The binder covers a helical face of its target, a Twin-arginine translocation pathway signal protein from Mesorhizobium sp. Pch-S. That face mixes greasy side chains and tyrosine rings with a band of positive charge from arginines and a lysine. The binder is a minibinder of 63 residues with three helices. Everything here, structures and effects alike, is calculated from modelled interfaces; no experiment has tested it.

Target sequence: MEAMMAKITRRTIMKSIPTYGLAAVVPATAAAMDSPDRQLLALGVEFEARWSAERAVYEAEKGQDTHESDERCNAAARQTREVVELMTGHTAKTLAGYRLLARAYVWCRGENPDQPMAVSLDGPYDTTDKAIRSNLINSLLGHI
Starting binder: MEQAAIDLLAAILRRIEEYRRNYGFSYDEAVDLLIKGLVEKLMEGSESDDAVPEIAREVFPND

In silico complex, binder last:
Amino acid sequence: MEAMMAKITRRTIMKSIPTYGLAAVVPATAAAMDSPDRQLLALGVEFEARWSAERAVYEAEKGQDTHESDERCNAAARQTREVVELMTGHTAKTLAGYRLLARAYVWCRGENPDQPMAVSLDGPYDTTDKAIRSNLINSLLGHI
Amino acid sequence: MEQAAIDLLAAILRRIEEYRRNYGFSYDEAVDLLIKGLVEKLMEGSESDDAVPEIAREVFPND
């Protein structure tokens, strides 16, 4: 059973995957300011900016296999993680909010934002990962 | 808790148990596979907040 699931670390995946062009998430409208998800959507703007910057680091470090390169990638990931951890304080009430939590989940699993189907099931699972997926479930349970 | 939410929770828990039984997954692996399906549906480009209940029922159908 376990032999059917390849184990891939976040760092290895991030350096190995071809960089796709950045797809802009269109943020910040008057509707976003009036949304019941206003705070989550504001965090989403920062999250997408930091994730984009993180991916630029991965592209710059592509093919490098040194501790210094790994540390630069990890430092970029820590910047995005700061915002994702703040997002764990929110459940979603709108489709836009659900999509942001979904994208944060993709980030937690180390996947390309343009290919969420490639989500890895292999560890590690941390408190941020678990909190985001719990927020998605709790949002649905309160929404219905 | 409303009946629809109770039914959704039961469907989620049933799916988790199925994944653990059928694939030998840990709890975390089963939840992540379930969430992957939800995430895929959320990304499919609906434009209405009313789509969220439909997506939930599609991903976790009641029996």

In the starting model, helix 1 of the binder lays Leu8 and Leu9 on target Leu140 and Leu141. Helix 2 crosses the middle: Asp28 and Asp32 pair with target Arg109, Lys130 and Arg133, while Ile35, Val39 and Leu42 meet greasier ground around Tyr98, Ala102 and Tyr105. Helix 3 sets Val52 among Leu95, Tyr98 and His143. Each round tests substitutions on the working design, which changes only when the new version is predicted to be better.

Round 1: three helices at once

Q: What do A5I and L9V in helix 1, Y27K in helix 2 and V52L in helix 3 do together? Leu9 rests on target Leu141 and Val52 on Leu95, Tyr98 and His143; Ala5 and Tyr27 only graze the target.

A: The variant is a much poorer predicted binder, so the working design stays. The model settles on no reliable placement, and the new contacts can't be read. Lys27 may hurt by bringing positive charge near target Arg133, but the four changes can't be separated.

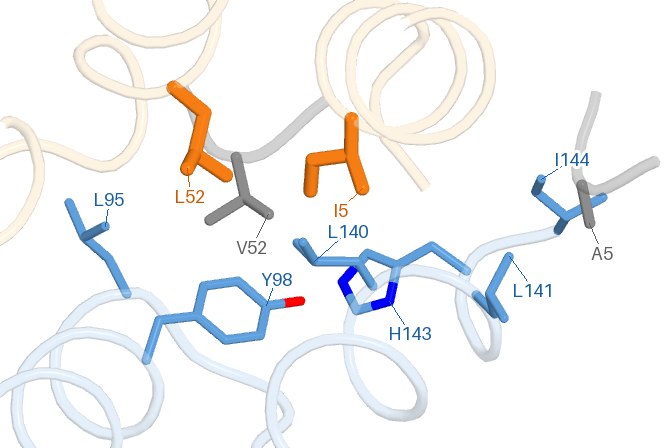
V52L and A5I near target Leu95, Tyr98, Leu141 and His143, with the old side chains gray, the new ones orange and the target's residues blue. Only one of the repeated predictions is pictured each time, with dashes for its possible hydrogen bonds; some don't hold up in repeat predictions, and the text doesn't count them.

Round 2: leucine to isoleucine, and two acids

Q: How do L8I in helix 1 and E40Q, L42I and E44K in helix 2 fare? Leu8 covers target Leu140 and Leu141, Leu42 sits on Tyr98 with a backbone hydrogen bond to Arg99, Glu40 lies on Met117, and Glu44 just reaches Arg99.

A: The set is predicted to bind much worse and is dropped. Again no trustworthy pose emerges. One possible factor is charge: Lys44 would put a positive group near target Arg99, where an acid had been.

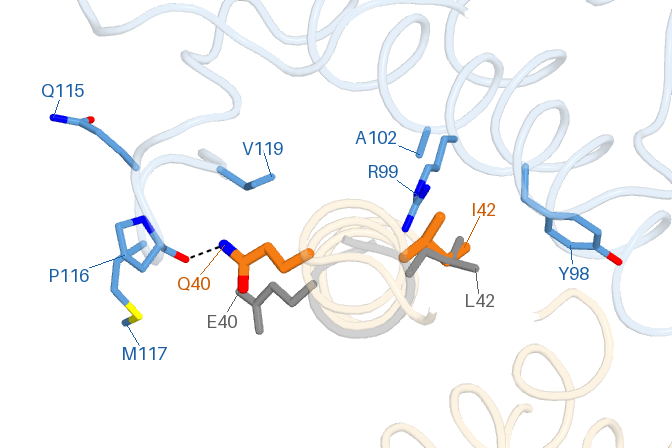
L42I and E40Q beside target Tyr98, Arg99, Ala102 and Met117.

Round 3: acids of helix 2

Q: Can D28T, E29D, D32E and M43L improve helix 2? Asp28 bridges target Lys130 and Arg133 and touches Tyr125. Asp32 bridges Arg109 and Arg133, hydrogen-bonds Tyr105 and touches Tyr125. Met43 lies on Arg103, and Glu29 has only faint contacts.

A: The modelled interaction gets much weaker, and the working design is kept. Glu32 holds its salt bridges and Leu43 adds Ala102, but Thr28 and Asp29 have no lasting contact, and Lys36 loses its hydrogen bond to the backbone of Met117. The likeliest cost is the negative charge missing at position 28.

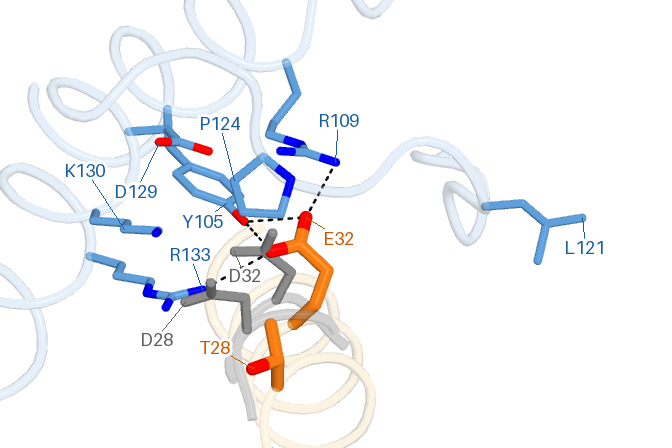
D32E and D28T facing target Tyr105, Arg109, Lys130 and Arg133.

Round 4: the first loop

Q: Does E2S matter, when Glu2 sits in the loop before helix 1 and has no stable contact with the target?

A: It is a better predicted binder, and Ser2 joins the working design. Ser2 brushes target Ile144, while binder Phe25 lets go of Leu121. Contacts this slight don't explain the gain.

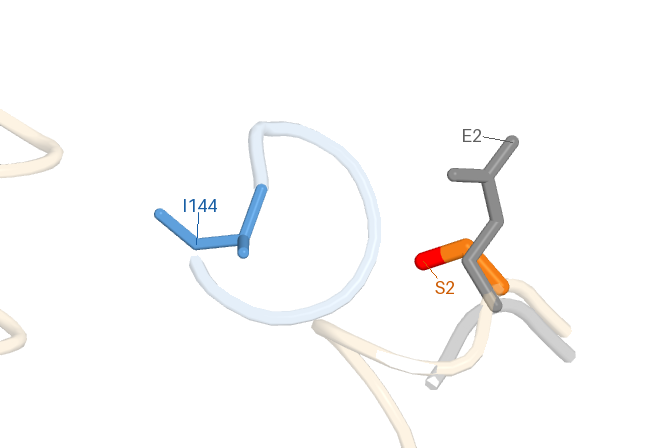
E2S near target Ile144.

Round 5: the start of helix 3

Q: What follows from P53Y, which trades a compact residue on target His143 and Ile144 for a large aromatic one?

A: The variant is expected to be a weaker binder, so Pro53 stays. Tyr53 keeps Ile144 but leaves His143. Elsewhere, Ser2 gains a hydrogen bond to the backbone of Ile144 and Leu42 gains Ala102, while Ile12 loses Ile137 and Met43 loses Ala102. This mixed trade gives no clear reason for the drop.

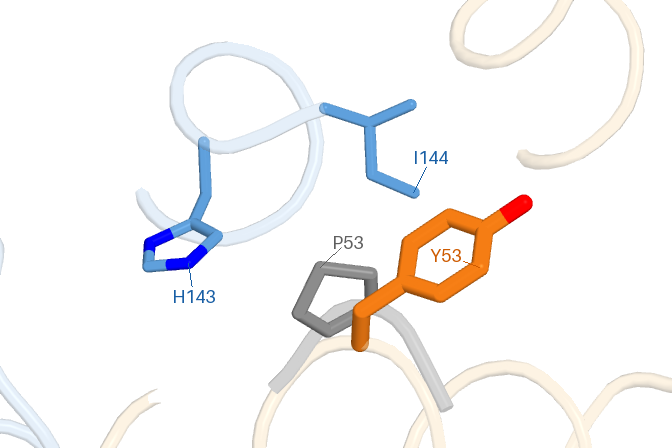
P53Y beside target His143 and Ile144.

Round 6: helix 2 without its acids

Q: What happens with D28S, D32S, L34Q and K36E, all in helix 2? Asp28 bridges target Lys130 and Arg133; Asp32 bridges Arg109 and hydrogen-bonds Tyr105; Leu34 and Lys36 make only passing contact.

A: Binding is predicted to weaken greatly, and the set is discarded. The model offers no dependable pose to read. The two serines remove both negative charges that faced the target's basic residues, which probably contributes.

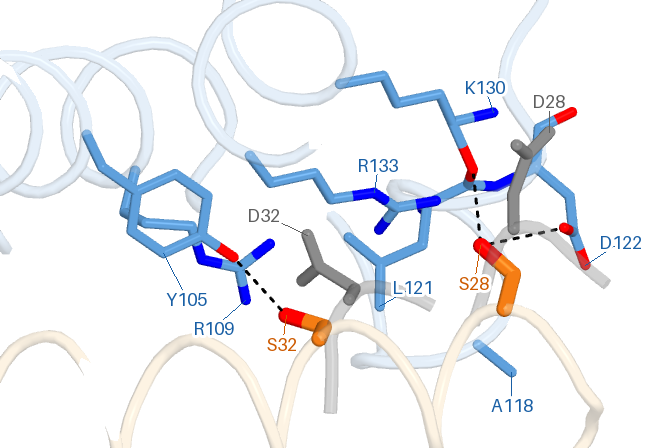
D32S and D28S facing target Tyr105, Arg109, Lys130 and Arg133.

Round 7: the turn between helices 2 and 3

Q: How does the working design respond to E29Q and M43L in helix 2 with S46P and E47D in the loop? Met43 lies on target Ala102 and Arg103, Ser46 gives a backbone hydrogen bond to Arg99, and Glu29 and Glu47 hardly make contact.

A: This is a better predicted binder, and all four substitutions are carried forward. Asp47 forms a salt bridge with Arg99, Leu43 spreads over Arg99, Ala102 and Arg103, Leu42 gains Ala102, and Gly45 takes over the backbone hydrogen bond to Arg99. The new charge pairing is a likely help, though the four shares are unresolved.

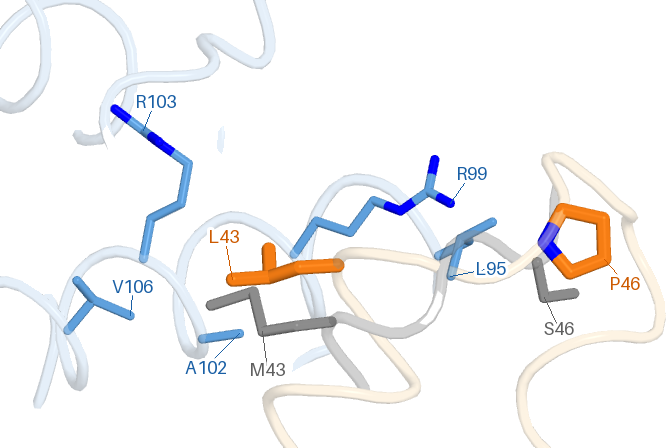
M43L and S46P near target Leu95, Arg99, Ala102 and Arg103.

Round 8: polar swaps in greasy places

Q: What do D28E, V39T and L43I in helix 2 and V52H in helix 3 bring? Asp28 bridges target Lys130 and Arg133, Val39 covers Ala102 and Tyr105, Leu43 lies over Arg99, Ala102 and Arg103, and Val52 meets Leu95, Tyr98 and His143.

A: Together they make a much poorer predicted binder, and none is kept. No firm pose results. Thr39 and His52 are more polar than the valines they replace, a plausible handicap against greasy neighbors.

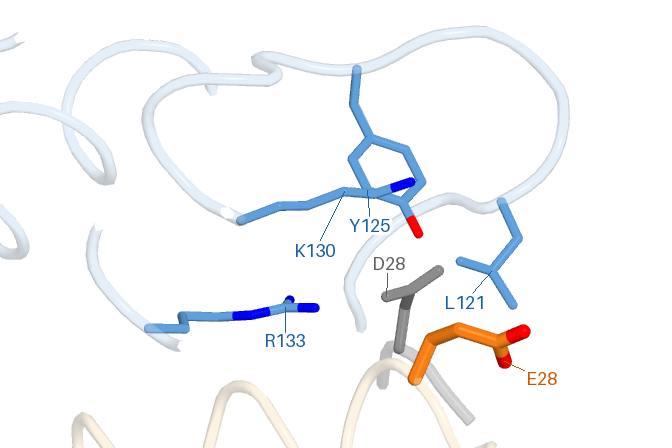
D28E, with the variant laid onto the earlier design's pose, near target Tyr125, Lys130 and Arg133.

Round 9: a position off the interface

Q: Does L33S change anything, given that Leu33 in helix 2 has no steady target contact?

A: The predicted strength is about the same, and the working design keeps Leu33. Ser33 grazes target Leu121, and binder Phe60 now rests on Ile137. A side chain with so little to do at the interface probably has little to lose.

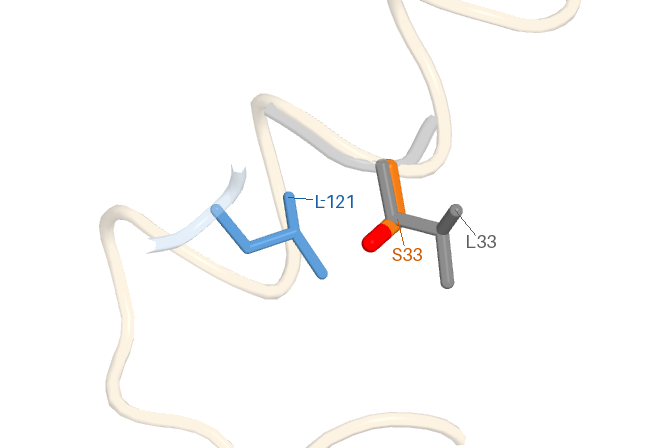
L33S near target Leu121, with the old binder laid onto the new pose.

Round 10: longer and shorter acids

Q: What is the effect of D28E and Q29D in helix 2 with P46S and D47E in the loop? Asp28 bridges target Lys130 and Arg133 and touches Tyr125, Asp47 bridges Arg99, Pro46 grazes Leu95 and Arg99, and Gln29 is free.

A: The variant is predicted to bind worse, so the working design stands. Glu28 keeps only Arg133, Glu47 merely skims Leu95, and Asp29 stays free, though Ser46 regains a backbone hydrogen bond to Arg99. The lost charge pairs with Lys130 and Arg99 are the likely cost.

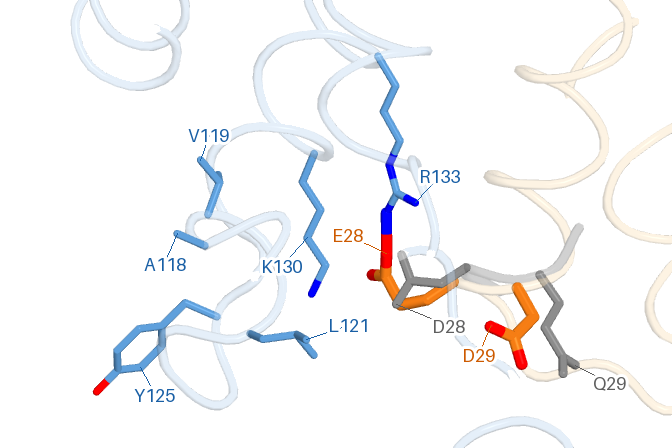
D28E and Q29D near target Tyr125, Lys130 and Arg133.

Round 11: proline in helix 2

Q: Can the design take D28E and L43P in helix 2, P46S in the loop and A51S in helix 3? Asp28 has its two salt bridges, Leu43 covers target Arg99, Ala102 and Arg103, Ala51 lies on Leu95, and Pro46 makes light contact.

A: The modelled interaction becomes far weaker, and the set is rejected. There is no reliable pose. Proline generally fits poorly within a helix, so Pro43 is a suspect, but not an isolated one.

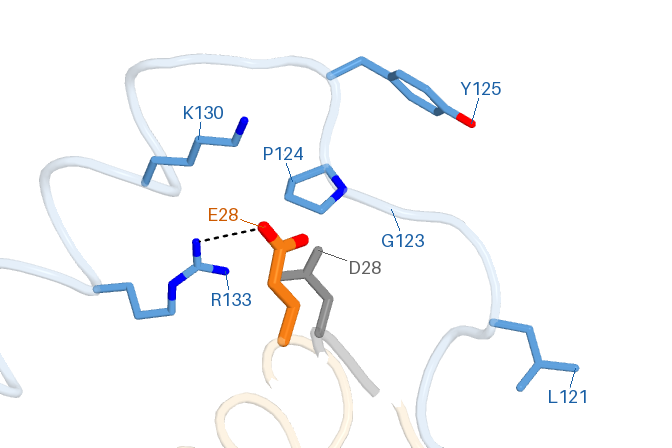
D28E near target Tyr125, Lys130 and Arg133.

Round 12: ring, ring and proline

Q: What about A4I in helix 1 with D32Y, K36H and V39P in helix 2? Ala4 sits on target Ile144, Asp32 bridges Arg109 and hydrogen-bonds Tyr105, Val39 covers Ala102 and Tyr105, and Lys36 has weak contacts.

A: It is expected to be a much weaker binder, and the working design remains. The placement is too uncertain to interpret. Tyr32 carries no negative charge to answer Arg109, which may be part of the problem.

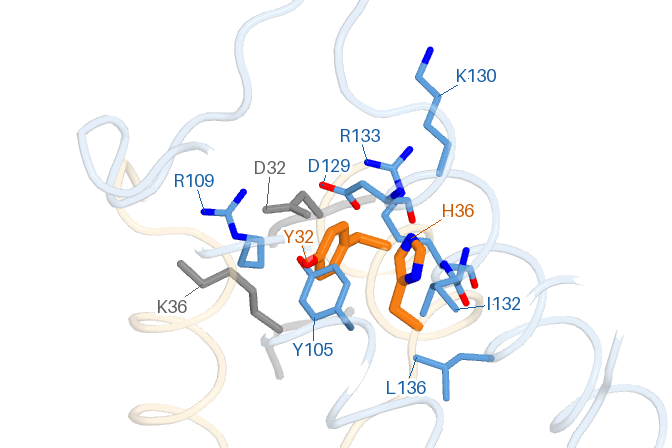
D32Y and K36H, with the variant laid onto the earlier design's pose, near target Tyr105, Arg109 and Arg133.

Round 13: methionines and a histidine

Q: How do Q29M and L42M in helix 2, D47H in the loop and F60L near the end of the chain perform? Leu42 lies on target Tyr98 and Ala102, Asp47 bridges Arg99, Phe60 skims Leu140, and Gln29 is free.

A: Binding is predicted to be much worse, and nothing is adopted. Met29 reaches Tyr125 and Met42 adds Leu136, but His47 rests on Leu95 without the salt bridge, Leu60 makes no stable contact, and Ile12 loses Ile137. Losing the acid opposite Arg99 is a likely factor.

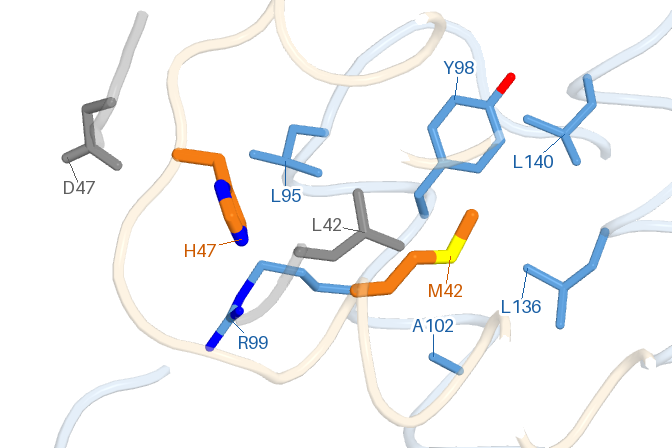
L42M and D47H near target Leu95, Tyr98, Arg99 and Leu136.

Round 14: valine 52 alone

Q: What does V52P do by itself, where Val52 in helix 3 touches target Leu95, Tyr98 and His143?

A: This single substitution gives a much poorer predicted binder, and Val52 stays. Pro52 meets the same three residues, and Ala5 even gains Ile144, so the contacts don't explain the loss.

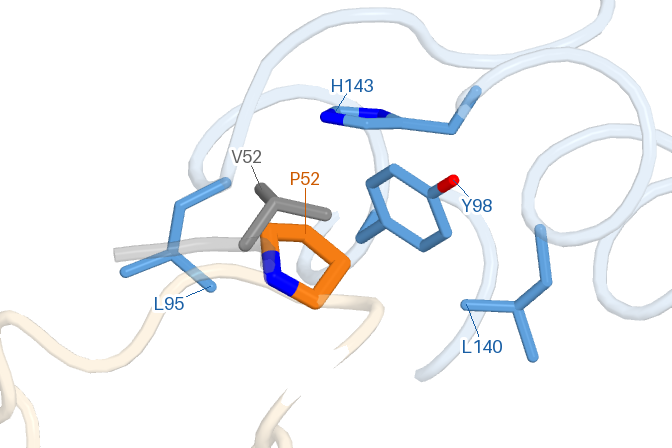
V52P among target Leu95, Tyr98 and His143.

Round 15: greasy swaps and a lysine

Q: Do L9I in helix 1, L42M in helix 2 and A51L and P53K in helix 3 help? Leu9 lies on target Leu141, Leu42 on Tyr98 and Ala102, Ala51 on Leu95, and Pro53 on His143.

A: The set is predicted to weaken binding greatly and is set aside. Ile9, Met42 and Leu51 hold their contacts, and Met42 adds Leu136. Lys53 has no steady contact, and Leu43 swaps Arg103 for Pro116. These changes account poorly for so large a drop.

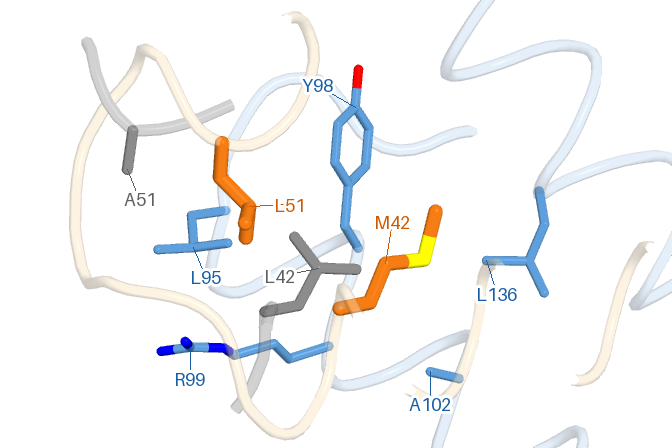
L42M and A51L near target Leu95, Tyr98, Ala102 and Leu136.

Round 16: smaller side chains, one larger

Q: What results from L8A and L9W in helix 1, I35T in helix 2 and A56G in helix 3? Leu8 covers target Leu140 and Leu141, Leu9 covers Leu141, Ile35 touches Tyr105, Arg133 and Ile137, and Ala56 skims Leu140.

A: The variant is a far poorer predicted binder, and the working design holds. Trp9 keeps Leu141, but Ala8 is left with faint contacts, Thr35 loses Ile137 and Gly56 touches nothing steadily. Leu38 gains Leu136, and Ile12 shifts from Ile137 to Leu141. Less greasy surface at positions 8 and 35 is a reasonable explanation.

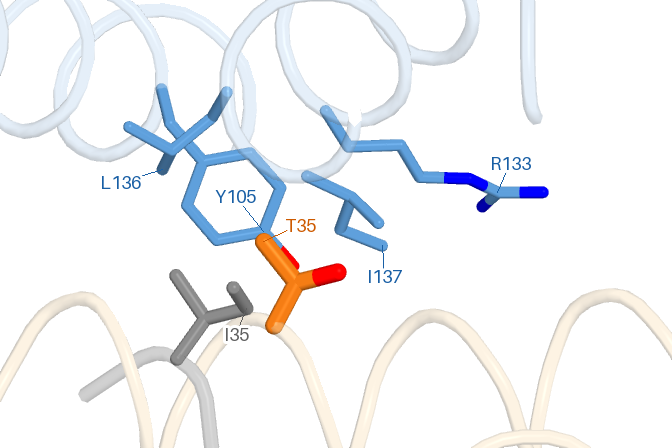
I35T near target Tyr105, Arg133 and Ile137.

Round 17: leucine 8 alone

Q: Is L8I neutral on its own, since both side chains are greasy and equal in size? Leu8 lies on target Leu140 and Leu141.

A: The modelled interaction gets weaker, and Leu8 is retained. Ile8 touches Leu141 and Ile144 but gives up Leu140. Its different shape probably suits this patch less well.

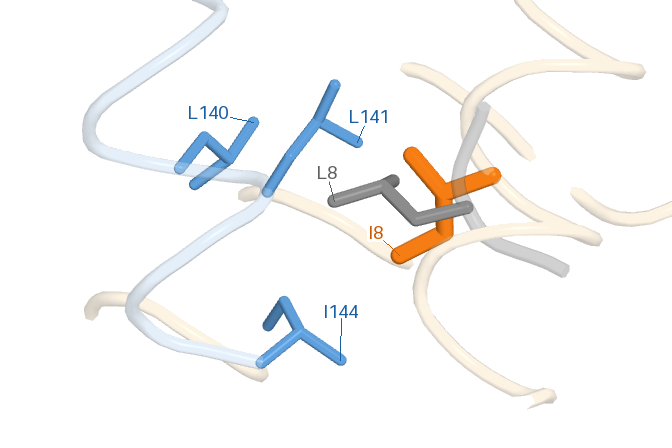
L8I near target Leu140, Leu141 and Ile144.

Round 18: aspartate 49 alone

Q: Does D49E, one carbon longer at the start of helix 3, find the target when Asp49 has no steady contact in the working design?

A: The prediction is essentially unchanged, and Asp49 stays for now. Glu49 lightly touches target Thr94 and Leu95, and Leu33 gains Leu121, while Pro53 loses His143. The extra reach seems to bring only faint contact.

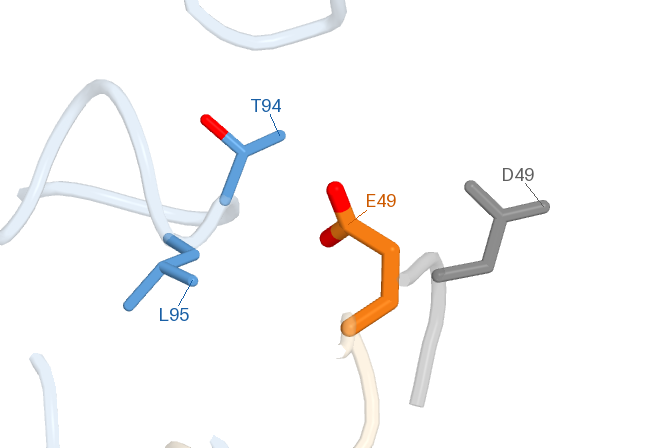
D49E near target Thr94 and Leu95.

Round 19: glutamate 49 in company

Q: What if D49E comes with R15S in helix 1 and V31L and E44T in helix 2? Val31 lies on target Arg133; Arg15, Glu44 and Asp49 have no steady contacts.

A: This is a better predicted binder, and all four substitutions enter the working design. Glu49 now lies against Thr94 and Leu95 and hydrogen-bonds the backbone of Leu95. Leu31 stays on Arg133, Phe60 gains Ile137, and Ser15 and Thr44 remain free. Asp28 loses Tyr125 and Pro53 loses His143. Glu49's longer reach may help, but alone it made no clear difference, so the credit stays shared.

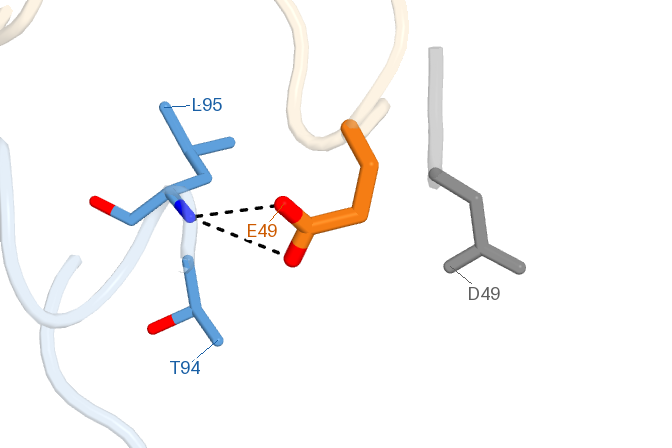
D49E near target Thr94 and Leu95.

What this target wants

The round 19 design is the best overall, and is predicted to bind far better than the starting binder.

Final binder: MSQAAIDLLAAILRSIEEYRRNYGFSYDQALDLLIKGLVEKLLTGPDSEDAVPEIAREVFPND

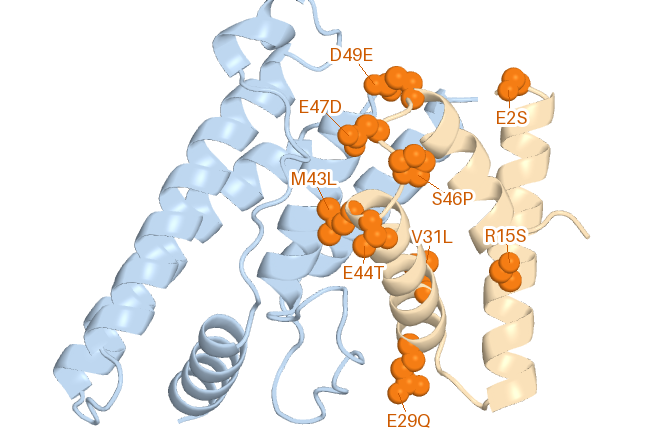
The whole final complex, with the target pale blue, the binder pale orange and the side chains that differ from the start shown as orange spheres.

The predictions favor negative charge facing the target's basic band. Asp28 opposite Lys130 and Arg133, and Asp32 opposite Arg109 and Arg133, are best left alone: every set that alters either one is predicted to bind worse, though never as a lone change. Asp47 opposite Arg99 follows the same pattern, and both Glu and His there lose the salt bridge.

Between the charges, the target wants greasy side chains. Leu8 is the best supported, since even isoleucine alone weakens the prediction. Val52 also has direct support, but only against proline. Leu9, Ile35, Val39 and Leu42 look worth keeping, on evidence from mixed sets alone. Leu43 arrived with a gain but also appeared in a failed set, so its own value is open.

At the edges, Ser2 helps by itself for reasons the contacts don't show, Pro53 is preferred to tyrosine, and position 33 tolerates serine. Glu49 is neutral alone and useful, at most, in company. What the predictions advise against is removing the acids that face arginine or lysine, trimming or reshaping Leu8, and placing proline at position 52.